# Varying a nanobody against a RidA family protein

A valine on one helix of the target sat in the middle of this site, a small nonpolar spot with charged side chains all around it. The target was a RidA family protein, and the binder was a 125-residue nanobody that reached the site through its CDR2 and CDR3 loops.

Target sequence: MKFVQTEKAPSAIGPYSQAAVVNGMVYTSGQIALTPQGSDELLREDVGVQAVRVLENLKAVLEEAGSSMENVVKTTIFLADMDSFGTVNEVYEKAFGDHKPARSTVAVKTLPKNALVEIDAVALLNDYSY

Starting nanobody: QVQLVESGGGSVQAGGSLRLSCAASGSISSSAVLGWFRQAPGKEREGVAALIWYYELTYYANSVKGRFTVSLDNAKNTVYLQMNSLKPEDTALYYCAAYEPLPGRLLKEKNYDYWGQGTQVTVSA

Every structure and binding outcome here was computed, and none was measured. Residues are numbered sequentially along each chain, with no antibody numbering scheme.

That central valine was the target's V52, covered at the start by the binder's I52, Y55 and L102. Both chains had an E56, so keep an eye on which is meant. Each variant was made from the best design so far, the baseline, and compared with it.

## 1. I52L

I52L, in CDR2, was predicted to leave binding about the same. Leucine lay against the target's V52 as isoleucine had, and these similarly sized aliphatic residues apparently did the same job. The binder's L106 lost contact with the target's V49, at no evident cost. The starting design remained the baseline.

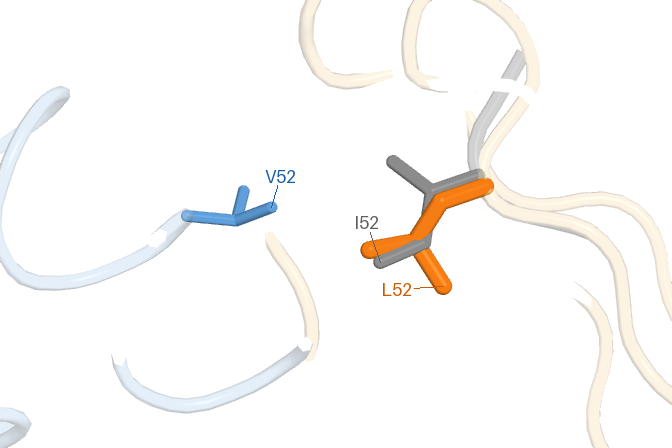
I52L beside the target's V52, with the old side chain gray, the new one orange and target residues blue. Dashes in these pictures mark polar contacts in a single prediction; the text goes by what most predictions agree on, which may be fewer bonds.

## 2. G104E

The CDR3 mutation G104E was predicted to be tolerated, without any advantage. Glycine had only grazed the target's E41 and L42, whereas glutamate rested against S39 and E41. Meanwhile the binder's Y54 stopped packing on target K94, and L102 lost its backbone hydrogen bond to target R53. Those losses, or placing one acid beside another, may have offset the new contact. Glycine stayed.

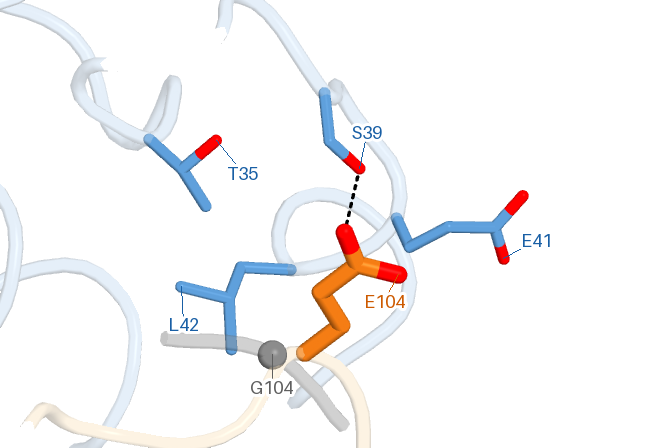
G104E with target residues T35, S39, E41 and L42.

## 3. Y55F

Y55F, in CDR2, was predicted to weaken binding. The tyrosine had nestled among the target's V52, V91, K94 and A95 while hydrogen bonding to the target's E56. With phenylalanine, the complex could not be modelled with confidence, so there were no new contacts to read. Since only the hydroxyl was removed, its hydrogen bond probably helped seat the ring. The mutation was dropped.

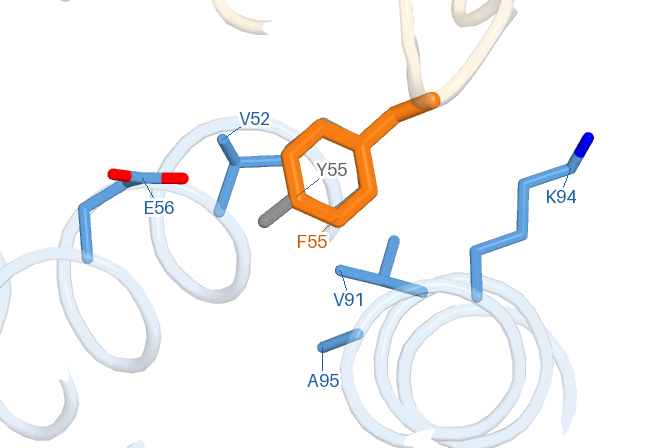
Y55F with the target's V52, E56, V91, K94 and A95.

## 4. Y55W

Tryptophan at the same position, Y55W, was predicted to destabilize the complex severely. Again no reliable binding arrangement emerged. The larger indole may not have fitted the space between the target's V52, V91 and A95, and it had no hydroxyl to offer the target's E56. The baseline kept its tyrosine.

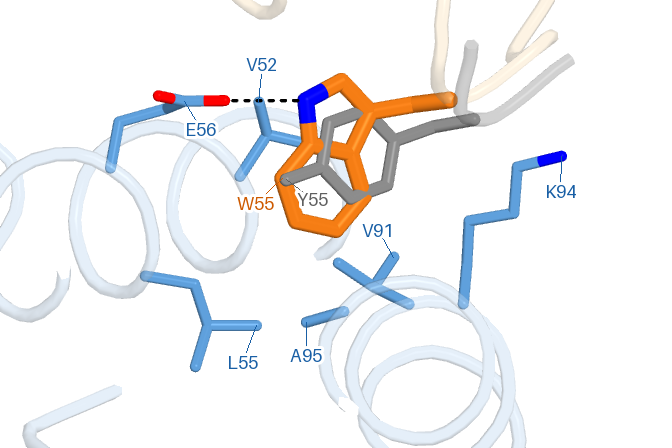
Y55W among target residues V52, L55, E56, V91, K94 and A95.

## 5. P101E

P101E, in CDR3, was predicted to strengthen binding. Neither proline nor glutamate touched the target consistently. The new contacts appeared in CDR1, where S30 hydrogen bonded to the target's E56 and S31 packed against it. Removing proline's backbone constraint may have let the loops settle differently, although the contacts did not establish a cause. This variant became the baseline.

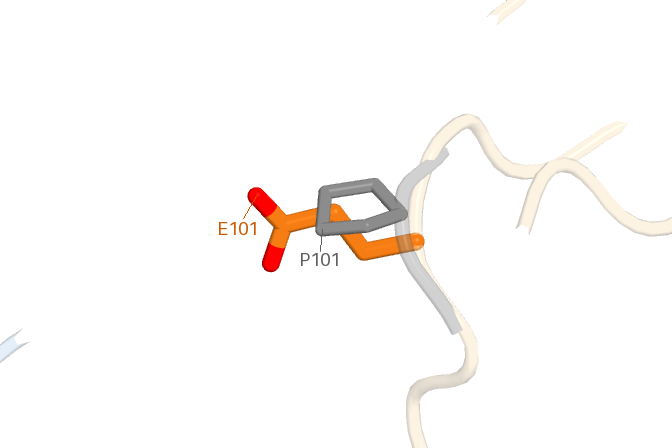
P101E, with no target residue close enough to be drawn.

## 6. L106F

Predicted binding hardly changed with L106F in CDR3. Leucine had packed on the target's V49 and made a backbone hydrogen bond to E45, and phenylalanine kept only the packing. The neighboring binder residue R105 picked up a backbone hydrogen bond to E45, but gave up its salt bridge there and its packing on E41 and E45. The ring seemed to reshuffle this edge of the interface for no net gain, and it was not kept.

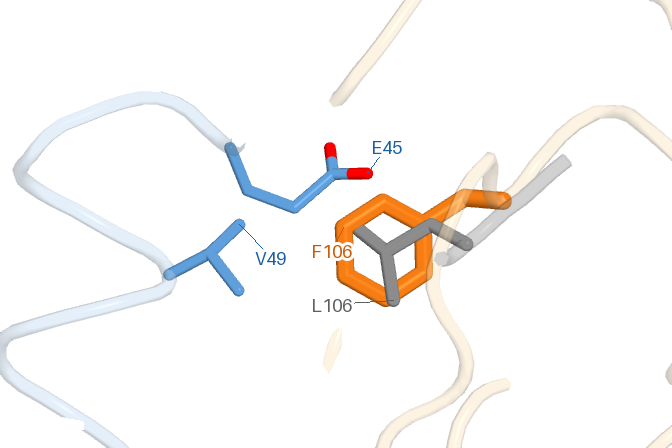
L106F beside the target's E45 and V49.

## 7. Y55G

Y55G was predicted to be highly damaging. Glycine removed both the CDR2 ring that lay against the target's V52, E56, V91, K94 and A95 and the hydroxyl that bonded to E56. The model gave no trustworthy placement for this binder, consistent with the loss of an anchoring side chain. The baseline was unchanged.

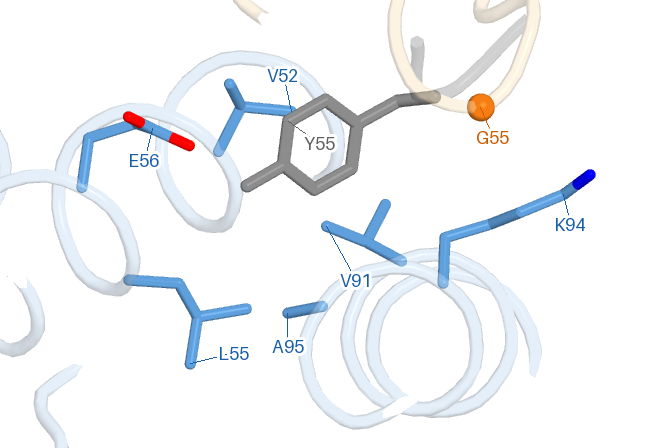
Y55G laid onto the earlier design's pose, with the target's V52, L55, E56, V91, K94 and A95.

## 8. P103L

The CDR3 mutation P103L was predicted to strengthen binding greatly. Proline had merely brushed the target's T35 and E41, while leucine packed against T35 and P36 in a target loop. Elsewhere, the binder's L57 reached target V91, and the previously introduced E101 formed a salt bridge with target R53.

Leucine's longer nonpolar side chain plausibly suited the threonine methyl and proline ring, and a freer backbone may have helped E101 find its partner. The new baseline carried P101E and P103L.

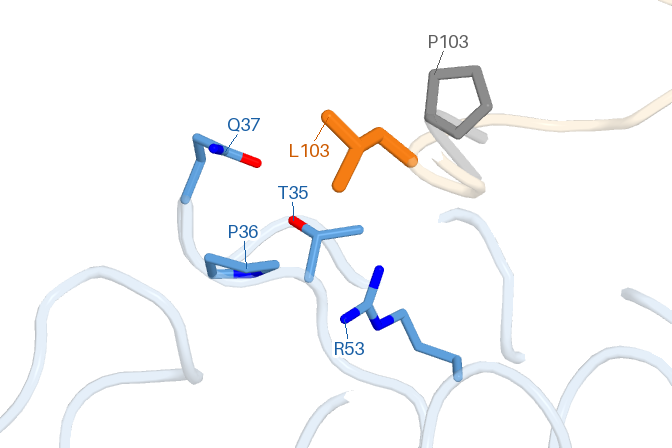
P103L with target residues T35, P36, Q37 and R53.

## 9. L106V

Shortening a CDR3 side chain with L106V was predicted to be neutral. Valine no longer reached the target's V49 but preserved the backbone hydrogen bond to E45, and the binder's Y59 gained a hydrogen bond to target D46. With phenylalanine also tolerated, side-chain size seemed to matter little here. Leucine was retained.

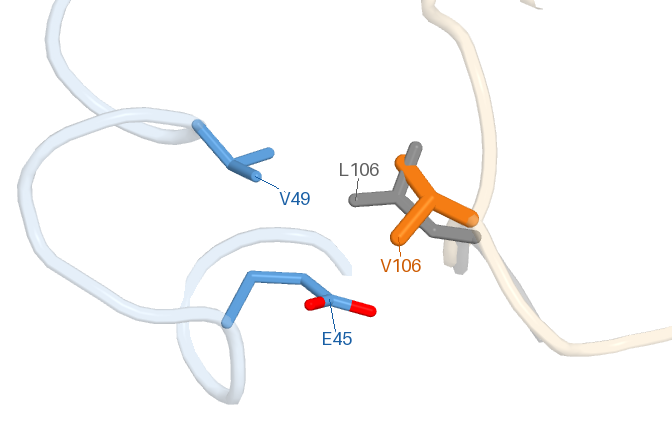
L106V next to the target's E45 and V49.

## 10. S30G and Y55V

Together, S30G in CDR1 and Y55V in CDR2 were predicted to destabilize the complex. Both residues lost their hydrogen bonds to the target's E56. Valine still touched the target's V52, V91 and K94, but fell short of E56 and A95. The binder's Y54 also lost its hydrogen bond to the K94 backbone, and the binder's E56 lost its salt bridge to that lysine. Y59 gained a hydrogen bond to target D46.

The result fitted a need for both the reach and the hydroxyl of tyrosine, though the two mutations could not be judged separately. Neither was carried forward.

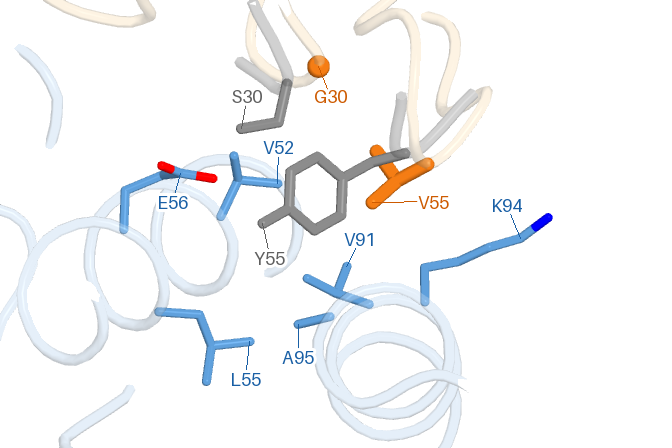
Y55V and S30G with the target's V52, L55, E56, V91, K94 and A95.

## 11. Y59T and G104N

Y59T in CDR2, combined with G104N in CDR3, was predicted to make no real difference to binding. Tyrosine had packed on the target's D46 and V49 and hydrogen bonded to the V49 backbone, whereas threonine made no lasting contact. Asparagine only skimmed target L42. The binder's L57 shifted from target V91 to V49, and L102 added packing on R53, which may have compensated for the missing ring. The baseline stood.

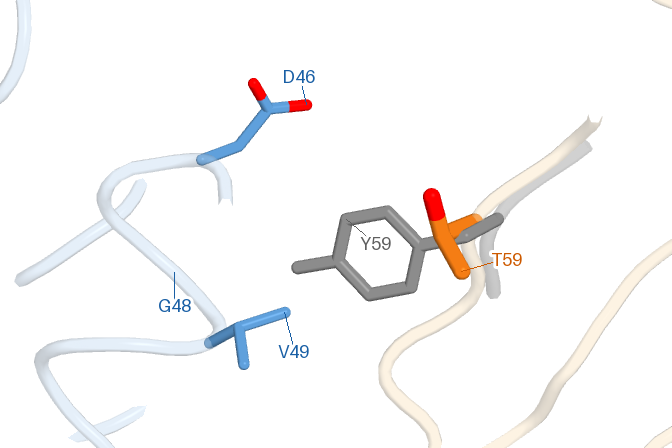
Y59T with target residues D46, G48 and V49.

## 12. S31G and L102G

The pair S31G in CDR1 and L102G in CDR3 was predicted to weaken binding sharply. L102 had covered the target's L42, V49 and V52 and made a backbone hydrogen bond to R53. Glycine left only a glancing contact with R53, and G31 scarcely met the target's E56.

The binder's L103 moved onto target V52 and R53, L57 traded V91 for V49, and Y59 lost its hold on V49. Uncovering the hydrophobic patch was a likely cause, but this variant could not rule out a share for S31G. Both mutations were discarded.

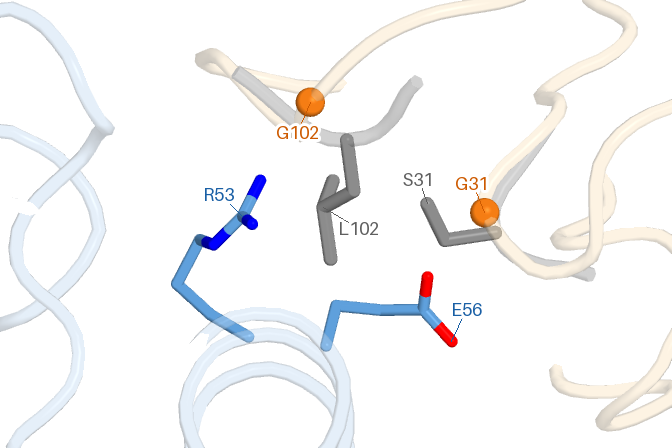
L102G and S31G with the target's R53 and E56, the old binder laid onto the new pose.

## 13. L102I

L102I, in CDR3, was predicted to be damaging. Isoleucine kept the packing on the target's L42 and the backbone hydrogen bond to R53, but missed V49 and V52. The binder's S30 also lost its hydrogen bond to the target's E56. Isoleucine is about as large and hydrophobic as leucine, so shape was the likely problem: it branches closer to the backbone. Leucine stayed.

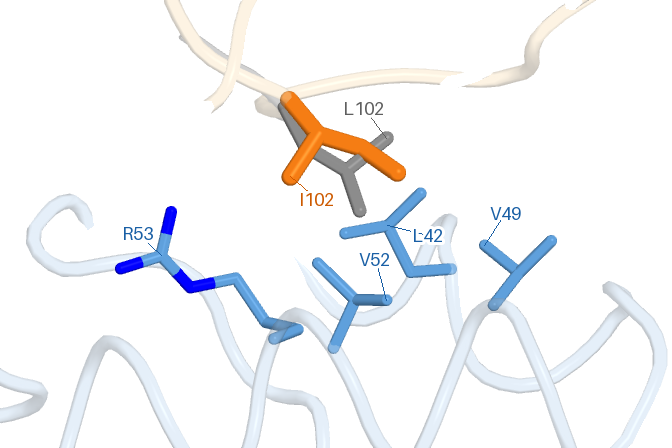
L102I with the target's L42, V49, V52 and R53.

## 14. Y54Q

In CDR2, Y54Q was predicted to be tolerated, with binding about level. Glutamine preserved the hydrogen bond to the backbone of the target's K94 and gave up tyrosine's packing against that residue. The ring therefore appeared dispensable, at least while the hydrogen bond survived. The mutation was not adopted.

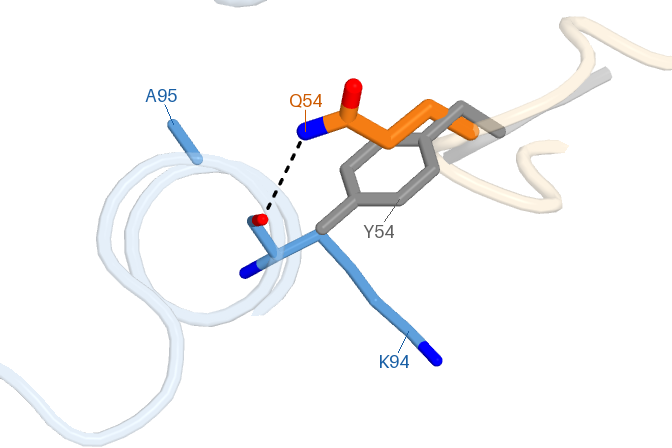
Y54Q beside the target's K94 and A95.

## 15. Y59F

Y59F, also in CDR2, was predicted neither to strengthen nor to weaken binding. Phenylalanine still lay on the target's V49, but lost the packing on D46 and the hydrogen bond to the V49 backbone. The same hydroxyl deletion had been costly at binder position 55, a reminder that hydrogen bonds in a model are not equally valuable. The baseline kept Y59.

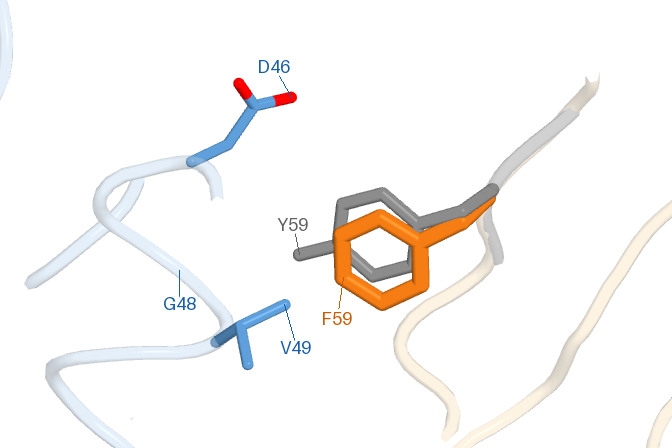
Y59F with the target's D46, G48 and V49.

## 16. L102V

Weaker binding was predicted for L102V in CDR3. Like isoleucine, valine held on to the target's L42 and the backbone hydrogen bond to R53 while losing V49 and V52. A new hydrogen bond from the binder's Y59 to target D46 did not make up the difference. Both β-branched residues had missed the same valines, supporting the idea that leucine's reach mattered. The mutation was dropped.

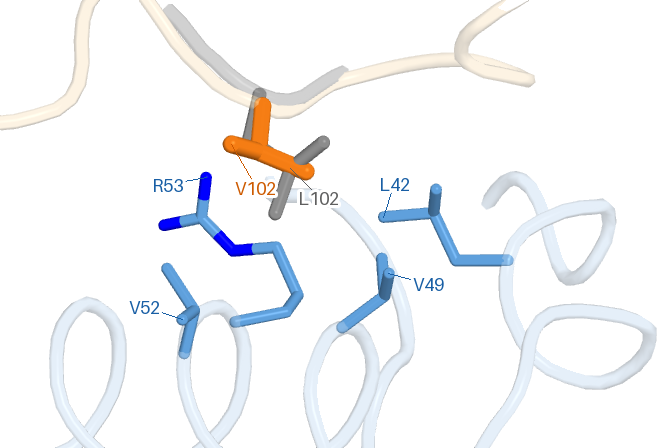
L102V among target residues L42, V49, V52 and R53.

## 17. S31I and I52L

S31I in CDR1 together with I52L in CDR2 was predicted to stabilize the complex. Serine had packed on the target's E56, but I31 had no persistent target contact, and L52 simply took over the packing on target V52. In CDR3, L102 added packing on target R53 and K110 formed a salt bridge with target E41. The binder's S30 lost its hydrogen bond to the target's E56, Y55 came off A95, and L57 came off G48.

The mutated residues' own contacts did not explain the gain. I52L had been neutral in an earlier background, but S31I was never tried alone, so the credit belonged to the pair. Both were kept.

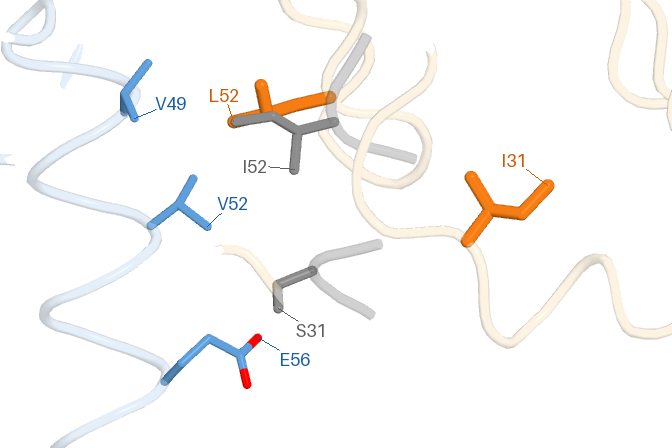
I52L and S31I with the target's V49, V52 and E56.

## The final design and what the target favors

That variant was the best overall, carrying S31I, I52L, P101E and P103L. Its interface was modelled with confidence, and it was predicted to bind far more strongly than the starting nanobody.

Final sequence: QVQLVESGGGSVQAGGSLRLSCAASGSISSIAVLGWFRQAPGKEREGVAALLWYYELTYYANSVKGRFTVSLDNAKNTVYLQMNSLKPEDTALYYCAAYEELLGRLLKEKNYDYWGQGTQVTVSA

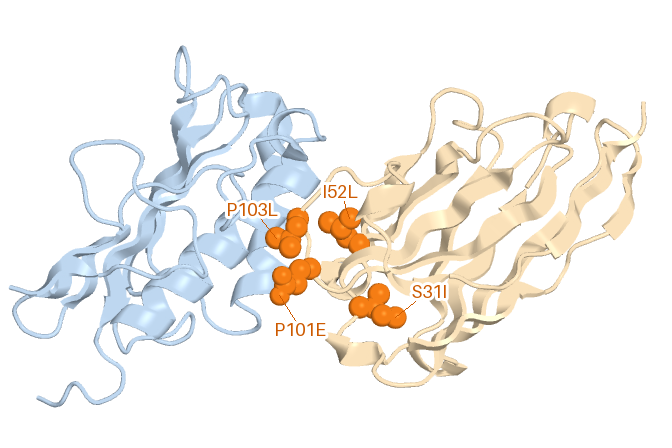
The whole final complex, with the target pale blue, the binder pale orange and side chains that differ from the start as orange spheres.

The predictions favored two anchors on the binder. One was tyrosine at position 55, with its ring against the target's V52, V91 and K94 and its hydroxyl toward the target's E56. The other was leucine at 102, spanning the target's L42, V49 and V52 with its backbone bonded to R53. They also favored leucine at 103 against the target's T35 loop, glutamate over proline at 101, and the pairing of I31 with L52.

Around this core, the final model matched charges, with the binder's E56 on target K94, R105 on target E45 and K110 on target E41, although none of these binder residues was mutated to test its worth. Binder positions 54, 59, 104 and 106 accepted the substitutions tried but gained nothing from them. The changes to avoid, according to the predictions, were removing the hydroxyl or altering the size of Y55, and putting a shorter or β-branched side chain in place of L102.